Substitutions in a nanobody against a Demequina nucleotidyltransferase family protein

The target is a nucleotidyltransferase family protein from unclassified Demequina, possibly a single domain of it: MLDWDEVRARIVALGMGLDDVILMGSGPMLAHGLVDRIGDVDLVARGAAWRHAALCGSSEAGARGDQVVRLHGSVEVFSGWFGRPADEVFATASRVDGILVGSLEEVLAFKLVLGRPKDLPHIAILREAIRRSGTSFS

The starting nanobody, numbered sequentially along its chain: EVQLVESGGRLVRTGGSLRLSCAASGSTFDLFAIGWFRQAPGKEREVVALIFPFLSWIWHADFVKGRFTISRDNAKNTVYLQMNSLKPEDTAVYYCAALLASTLLMYWGQGTQVTVSS

Predicted starting complex, target first:
């Protein structure tokens, strides 16, 4: 299990342009302090950053229709997210300590579609955090 | 508050088609998510398809891809599930569910039974 500093270090060490890499999965919850540690580093990359990741390993079709490169250190790099193009995911990103992270709304949405029992505590935390922020996505 | 009423569930033959409707009313125009879940006898409820209006994203579970299509008529506040190439394994109670953007509270309909005969 990885804390925020360890996750950041692994992303930076990949040598990809940080404007074209976005942390997804449970990573945005970690970046915002909603959880203390995560098990995997899930990244979405576009353009030259995607091409860089694809040179570091073999790309293959992911279970959800995206291309994925699996790297050392529990890092996975996707060309999109749950069938969404990378640029749509980037449109909701914010920057935390130099790393682009997906919105908490994006995290909530994909955890709802995964439907895993282990995500129920995260879903509850996400709902409260989004509600407390007061941001309307009307 | 959001109120959800499903309709359209019935008995159909294997290979048949069916369209379910979910009429949404109340404070519904700011939805985070709306869509369909199902629960077969003796099984846990599972997500079938969802629309996320905030994210302009429509998602279908892998087990229904190519067969089921979710859609929404914003003018009527109605969500549909078009079900084609039905299999006996699709037999379940189908529930409409919504997550309201402003409160992020989850609302459920009472369900509509779909039965697919061999």
């Amino acid at each position: 299990m990885l804390d925020w500093d360890e996750v950041r270090a692994r992303i930076v060490a990949l040598g990809m342009g940080l404007d074209d890499v976005i942390l997804m999965g449970s990573g945005p919850m970690l970046a915002h302090g909603l959880v203390d540690r995560i098990g995997d580093v899930d990244l979405v990359a576009r353009g030259a950053a995607w091409r860089h990741a694809a040179l570091c390993g073999s790309s293959e079709a992911g279970a959800r229709g995206d291309q994925v490169v699996r790297l050392h250190g529990s890092v996975e790099v996707f060309s999109g997210w749950f069938g969404r193009p990378a640029d749509e995911v980037f449109a909701t990103a914010s920057r935390v300590d130099g790393i682009l992270v997906g919105s908490l709304e994006e995290v909530l949405a994909f955890k709802l579609v995964l439907g895993r029992p282990k995500d129920l505590p995260h879903i509850a935390i996400l709902r409260e955090a989004i509600r407390r922020s007061g941001t309307s996505f009307s | 508050e959001v109120q959800l009423v499903e309709s359209g569930g019935r008995l159909v033959r294997t290979g048949g088609s069916l369209r379910l409707s979910c009429a949404a009313s109340g404070s519904t125009f700011d939805l985070f998510a709306i869509g369909w879940f199902r629960q077969a006898p003796g099984k846990e409820r599972e997500v079938v398809a969802l629309i996320f209006p905030f994210l302009s994203w429509i998602w279908h579970a892998d087990f229904v891809k190519g067969r089921f299509t979710i859609s929404r008529d914003n003018a009527k506040n109605t969500v549909y599930l078009q079900m084609n190439s039905l299999k006996p394994e699709d037999t379940a109670v189908y529930y409409c569910a919504a997550l309201l953007a402003s409160t992020l509270l989850m609302y459920w309909g009472q369900g509509t039974q779909v039965t697919v005969s061999s």

All structures and outcomes here are computed, and none comes from a measurement.

Q: In the binder's CDR2, Phe54 rests against the target's Phe137. What does p.Phe54Lys do to the starting design?

A: Predicted affinity decreases sharply, and the variant has no reliable placement on the target. This design may depend on the aromatic contact, which a flexible, charged lysine would replace poorly. The start remains the parent, meaning the best design so far, on which each trial is built.

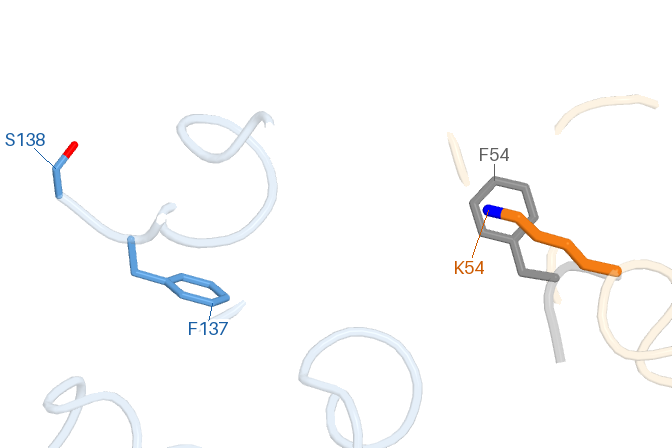
The p.Phe54Lys substitution, with the old side chain in gray, the new one in orange, and target residues Phe137 and Ser138 in blue. Dashes in these pictures mark polar contacts in a single prediction; only those that persist from model to model count as bonds in the text.

Q: What if p.Phe54Gly removes the side chain that meets target Phe137 altogether?

A: The modelled interaction gets much weaker, again with no dependable binding geometry. Since glycine adds no charge, loss of the ring is the likeliest common cause in this parent, which keeps Phe54.

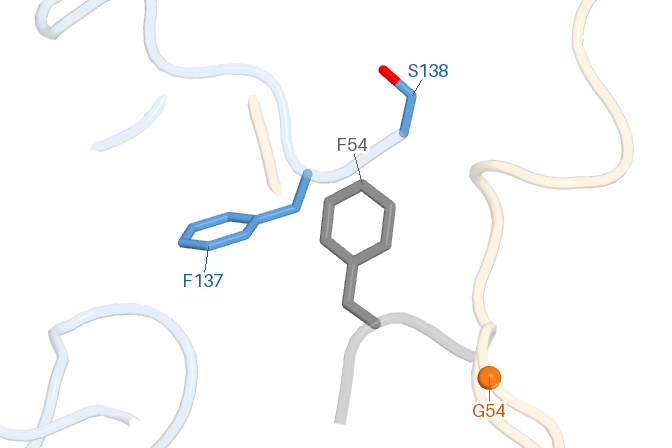
The p.Phe54Gly variant laid onto the parent's pose, near target Phe137 and Ser138.

Q: Binder Phe52, also in CDR2, lies against Ala109 and Val113 on a target helix. How does p.Phe52Ser fare?

A: It underperforms badly in silico and cannot be docked with confidence. A small, polar serine probably leaves these two nonpolar target residues uncovered. The parent is unchanged.

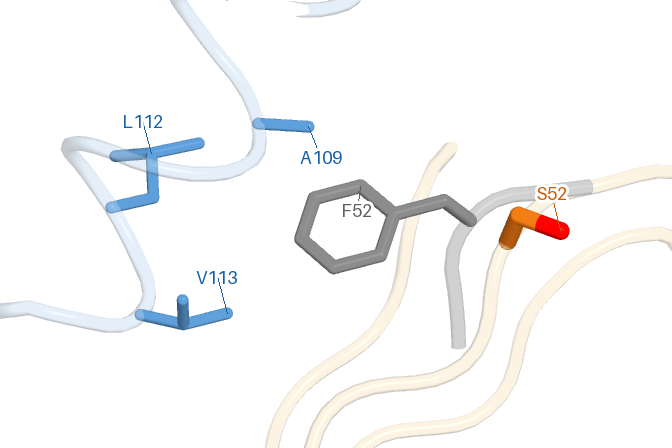
The p.Phe52Ser variant overlaid on the parent's pose, with target Ala109, Leu112 and Val113.

Q: In the binder's CDR3, Met106 only grazes target Arg127. What follows from p.Met106Trp?

A: Predicted affinity increases. Trp106 settles against target Leu112, and two other binder residues gain contacts, Trp57 with target Phe110 and Leu104 with target Arg131. The broad indole ring plausibly reaches hydrophobic surface that methionine misses, helping its neighbours seat more closely. This variant becomes the parent.

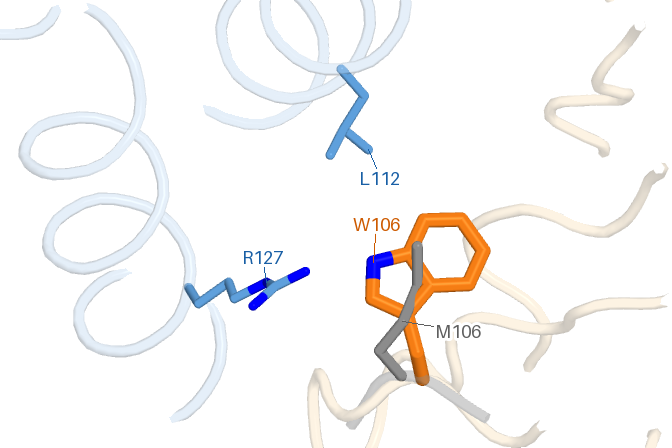
The p.Met106Trp substitution beside target Leu112 and Arg127.

Q: With Trp106 in place, binder Phe52 still covers target Ala109 and Val113. What is the effect of p.Phe52Leu?

A: The predicted effect is strongly negative, and no trustworthy pose emerges. Leucine is hydrophobic, so that property alone seems insufficient here, and the size or flat face of the ring may matter. Phe52 stays.

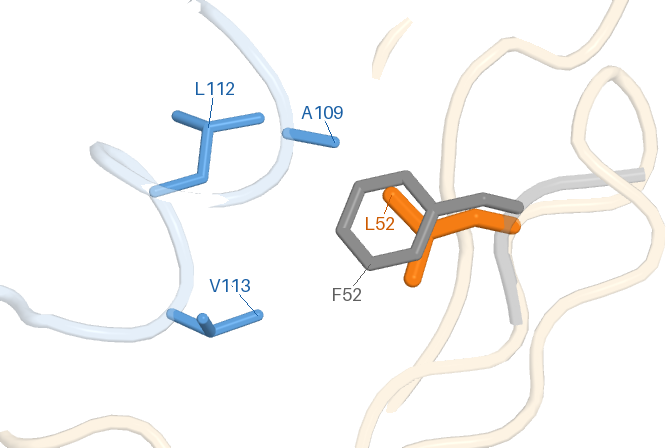
The p.Phe52Leu substitution with target Ala109, Leu112 and Val113.

Q: Isoleucine branches closer to the backbone than leucine does. How does p.Phe52Ile do at the same contact with target Ala109 and Val113?

A: It is predicted to destabilize the complex greatly, leaving the binder's position uncertain. Neither branched shape appears to reproduce the fit of phenylalanine against the helix, and the parent stands.

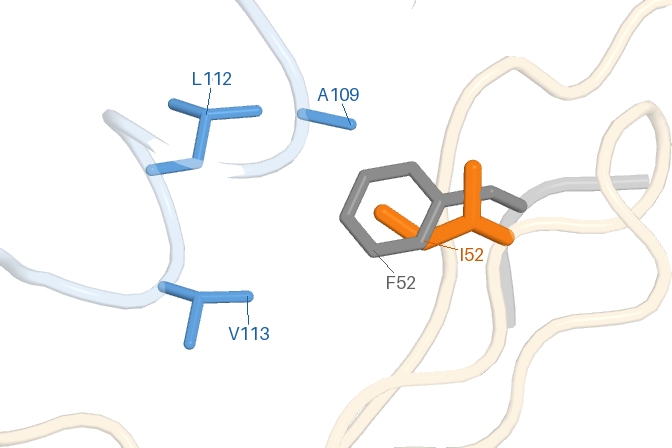
The p.Phe52Ile substitution with target Ala109, Leu112 and Val113.

Q: Leu99 in the binder's CDR3 makes only glancing contact with target Leu112 and Arg127. What happens with p.Leu99Met?

A: The modelled interaction gets stronger. Met99 makes fuller contact with target Leu112, while binder Leu104 gains target Leu108 and binder Leu105 gains target Arg127. Methionine is close to leucine in volume but unbranched and more flexible, which may let it reach the helix without crowding the rest of CDR3. Met99 joins Trp106 in the parent.

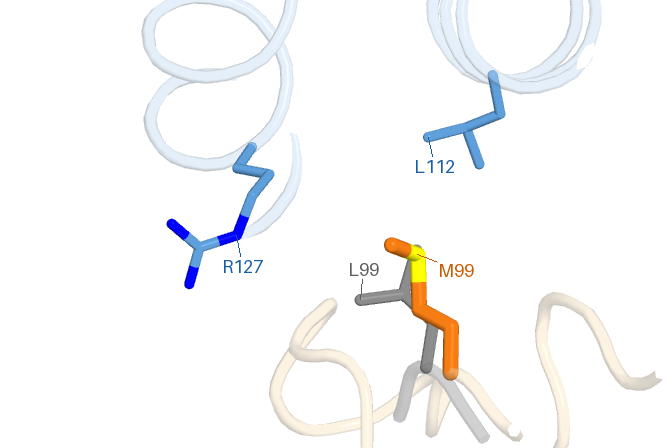
The p.Leu99Met substitution near target Leu112 and Arg127.

Q: Binder Ser102, in CDR3, just brushes target Arg131. What comes of removing its hydroxyl with p.Ser102Ala?

A: Predicted affinity is about the same. Ala102 forms a backbone hydrogen bond with target Arg131, but this brings no clear advantage. The hydroxyl seems to contribute little, so either small residue can serve. The parent keeps serine.

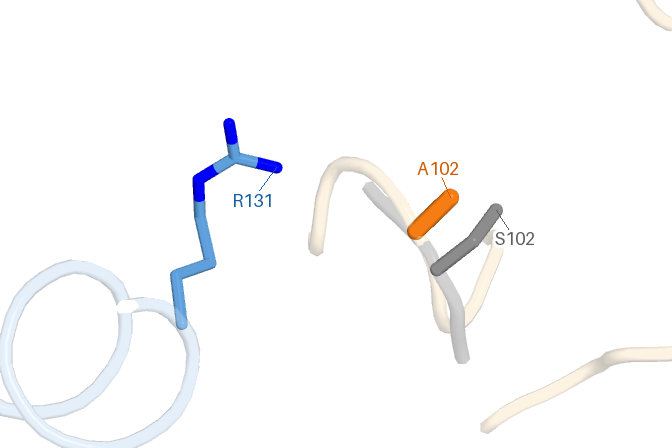
The p.Ser102Ala substitution next to target Arg131.

Q: Its CDR3 neighbour Ala101 sits against target Phe137. How does p.Ala101Thr compare with the parent?

A: The predicted effect is roughly neutral. Thr101 has no consistent partner on the target, and binder Leu105 loses its contact with target Arg127. These losses do not explain the unchanged result, unless both contacts are minor. The substitution is not carried forward.

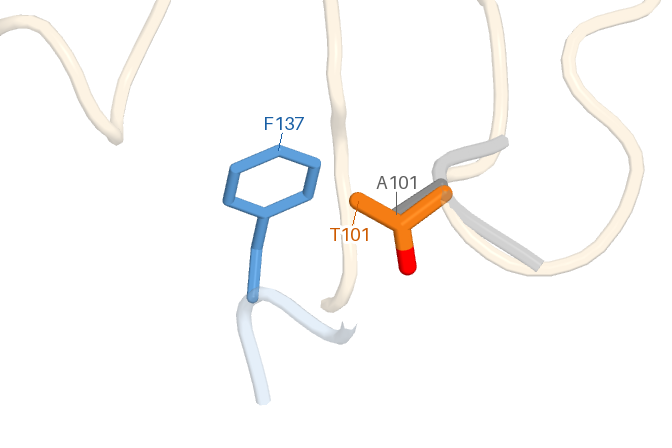
The p.Ala101Thr substitution beside target Phe137.

Q: Binder Trp57 in CDR2 spans the target's loop residues Phe82 and Arg84 and its helical residues Ala109, Phe110 and Val113, while binder Ser102 lightly touches target Arg131. What do p.Trp57Ile and p.Ser102Met do together?

A: The pair underperforms by a wide margin in silico, with no convincing bound arrangement. Isoleucine probably cannot bridge loop and helix as an indole does, and methionine may be too large for position 102. The trial cannot separate these effects, and neither substitution is kept.

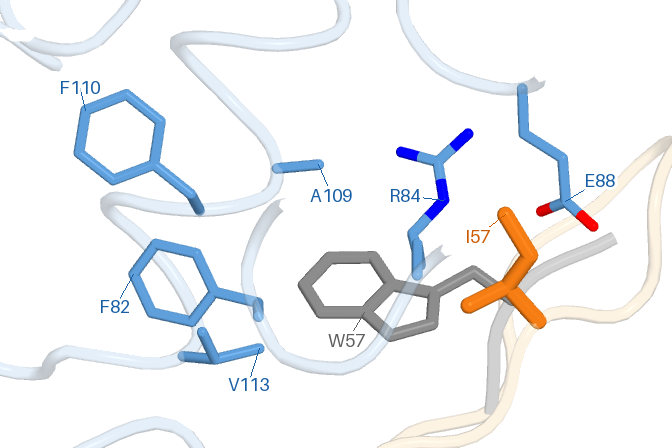
The p.Trp57Ile substitution, with the variant laid onto the parent's pose, among target Phe82, Arg84, Glu88, Ala109, Phe110 and Val113.

Q: Suppose only binder Ser102 changes, at its light contact with target Arg131. What does p.Ser102Trp bring?

A: The modelled interaction gets far weaker, and the binder can no longer be placed reliably. With serine and alanine both tolerated, a reasonable inference is that this position lacks room for a bulky side chain. Ser102 remains.

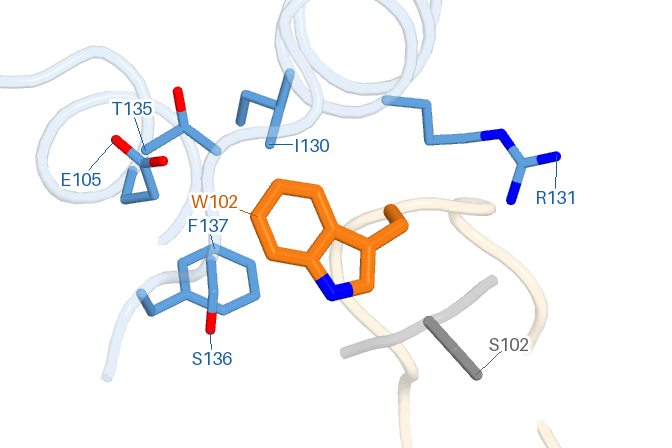
The p.Ser102Trp variant overlaid on the parent's pose, with target Glu105, Ile130, Arg131, Thr135, Ser136 and Phe137.

Q: Binder Met99 in CDR3 leans on target Leu112. How does an aromatic ring do there, with p.Met99Phe?

A: Predicted affinity decreases. Phe99 still meets target Leu112, and binder Phe54 picks up target Thr135. However, binder Leu104 loses target Leu108 and Ile130, and binder Leu105 loses target Arg127. The rigid ring may keep its own contact at the cost of displacing the loop, where methionine can bend to fit. The parent retains Met99.

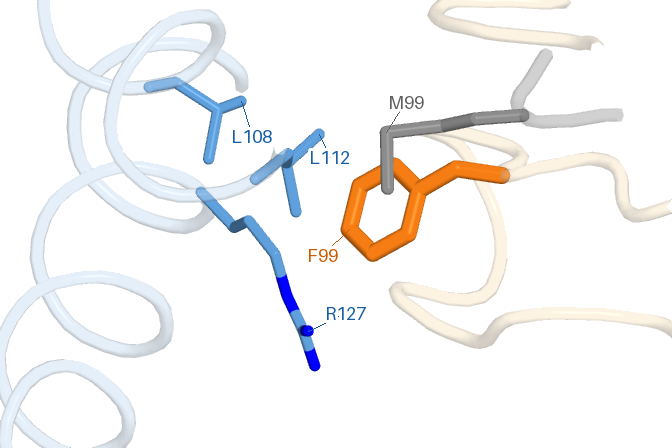
The p.Met99Phe substitution with target Leu108, Leu112 and Arg127.

Q: In the parent's CDR1, Phe32 nestles among target Glu105, Leu108, Ala109, Leu112 and Phe137. What is the result of p.Phe32Arg?

A: It is predicted to destabilize the complex severely. Arg32 forms a salt bridge with target Glu105 but gives up the ring's packing, and binder Leu104 loses target Leu108. The charge pair probably cannot repay the loss of so much nonpolar contact, especially as charged groups are costly to remove from water. Phe32 is retained.

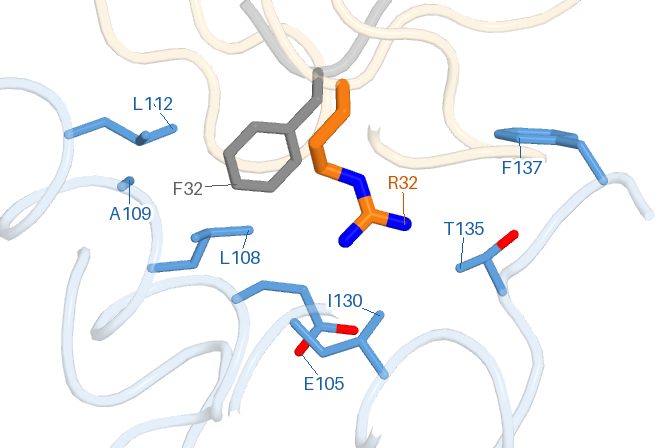
The p.Phe32Arg substitution among target Glu105, Leu108, Ala109, Leu112, Ile130, Thr135 and Phe137.

Q: Binder Leu104 in CDR3 contacts target Leu108, Arg127, Ile130, Arg131 and Phe137, and has a backbone hydrogen bond with Arg127. What does p.Leu104Glu do?

A: The predicted effect is negative. Glu104 preserves the backbone hydrogen bond but loses leucine's packing and lies near target Glu128, which is also negatively charged. Binder Leu105 also loses its hold on target Arg127. Despite the nearby arginines, the site seems to prefer a hydrophobic side chain, and repulsion may add to the cost. Leu104 stays.

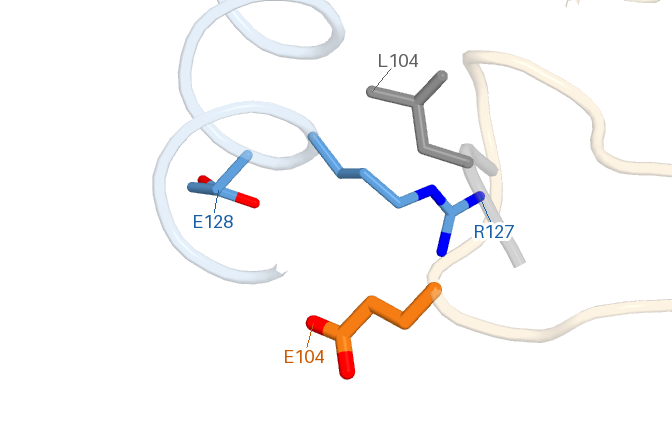
The p.Leu104Glu substitution, with the parent laid onto the new pose, near target Arg127 and Glu128.

Q: In the binder's CDR2, Phe52 covers target Ala109 and Val113, and Leu55 lies against target Glu106. How do p.Phe52Met and p.Leu55Asp fare in combination?

A: Predicted affinity decreases steeply, and the bound geometry becomes uncertain. Methionine lacks the ring, like the other replacements at position 52, while aspartate could be repelled by target Glu106. Either or both may be responsible, and the parent takes neither.

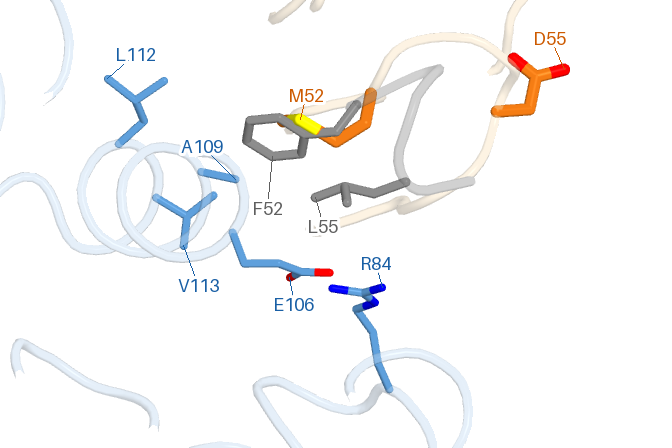
The p.Phe52Met and p.Leu55Asp variant laid onto the parent's pose, with target Arg84, Glu106, Ala109, Leu112 and Val113.

Q: Binder Phe54 now touches target Glu105 and Phe137, and its CDR2 neighbour Ser56 has no regular contact with the target. What happens with p.Phe54Lys and p.Ser56Arg together?

A: The variant outperforms the parent in silico, and both substitutions are kept. Lys54 has no lasting target contact, Arg56 only skims target Glu88, and binder Leu55 regains the backbone hydrogen bond with target Arg84 seen in the starting design.

These contacts explain little. The added positive charge may suit the nearby target glutamates, or CDR2 may sit more favorably. Since p.Phe54Lys alone has a strongly negative predicted effect in the starting design, the need for the ring seems to depend on context. Arg56, the altered CDR3 or both could make it dispensable, so neither new substitution can be credited alone.

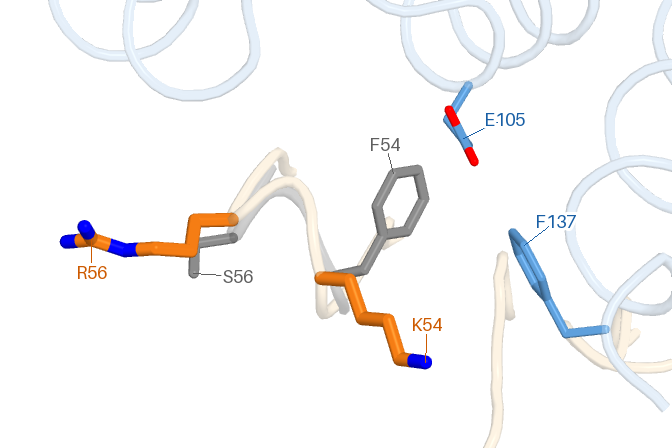
The p.Phe54Lys and p.Ser56Arg substitutions, with target Glu105 and Phe137.

The best design overall carries p.Phe54Lys, p.Ser56Arg, p.Leu99Met and p.Met106Trp. Its modelled interaction is far stronger than that of the start, and its interface is predicted with confidence.

Its sequence is: EVQLVESGGRLVRTGGSLRLSCAASGSTFDLFAIGWFRQAPGKEREVVALIFPKLRWIWHADFVKGRFTISRDNAKNTVYLQMNSLKPEDTAVYYCAAMLASTLLWYWGQGTQVTVSS

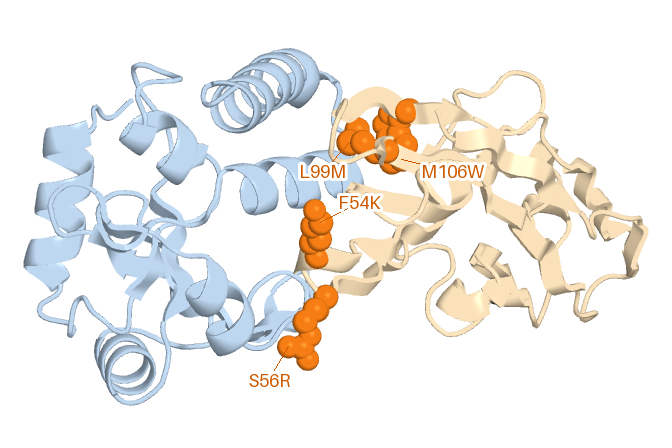
The whole final complex, with the target in pale blue, the binder in pale orange, and side chains that differ from the start as orange spheres.

Against this target, the predictions favor hydrophobic coverage of the helical surface formed by Leu108, Ala109, Leu112 and Val113. On the binder, that means aromatic rings at Phe32, Phe52 and Trp106, and a flexible methionine at position 99 in preference to leucine or phenylalanine. Binder Trp57 links this surface to the target loop bearing Phe82 and Arg84, although it is never substituted alone. Framework Val47 and CDR2 Trp59, both untested, add to the cover of target Val113.

The predictions also favor a nonpolar binder Leu104 against target Arg127, Ile130 and Arg131, and a small side chain at binder position 102. In CDR2 they favor Lys54 and Arg56 as a pair, in a binder that already has Met99 and Trp106, with Leu55 kept between them. They argue against replacing the ring at position 52 with a small polar or aliphatic side chain, adding bulk at position 102, or trading hydrophobic packing for charge at positions 32 and 104, even when an oppositely charged target residue lies close by.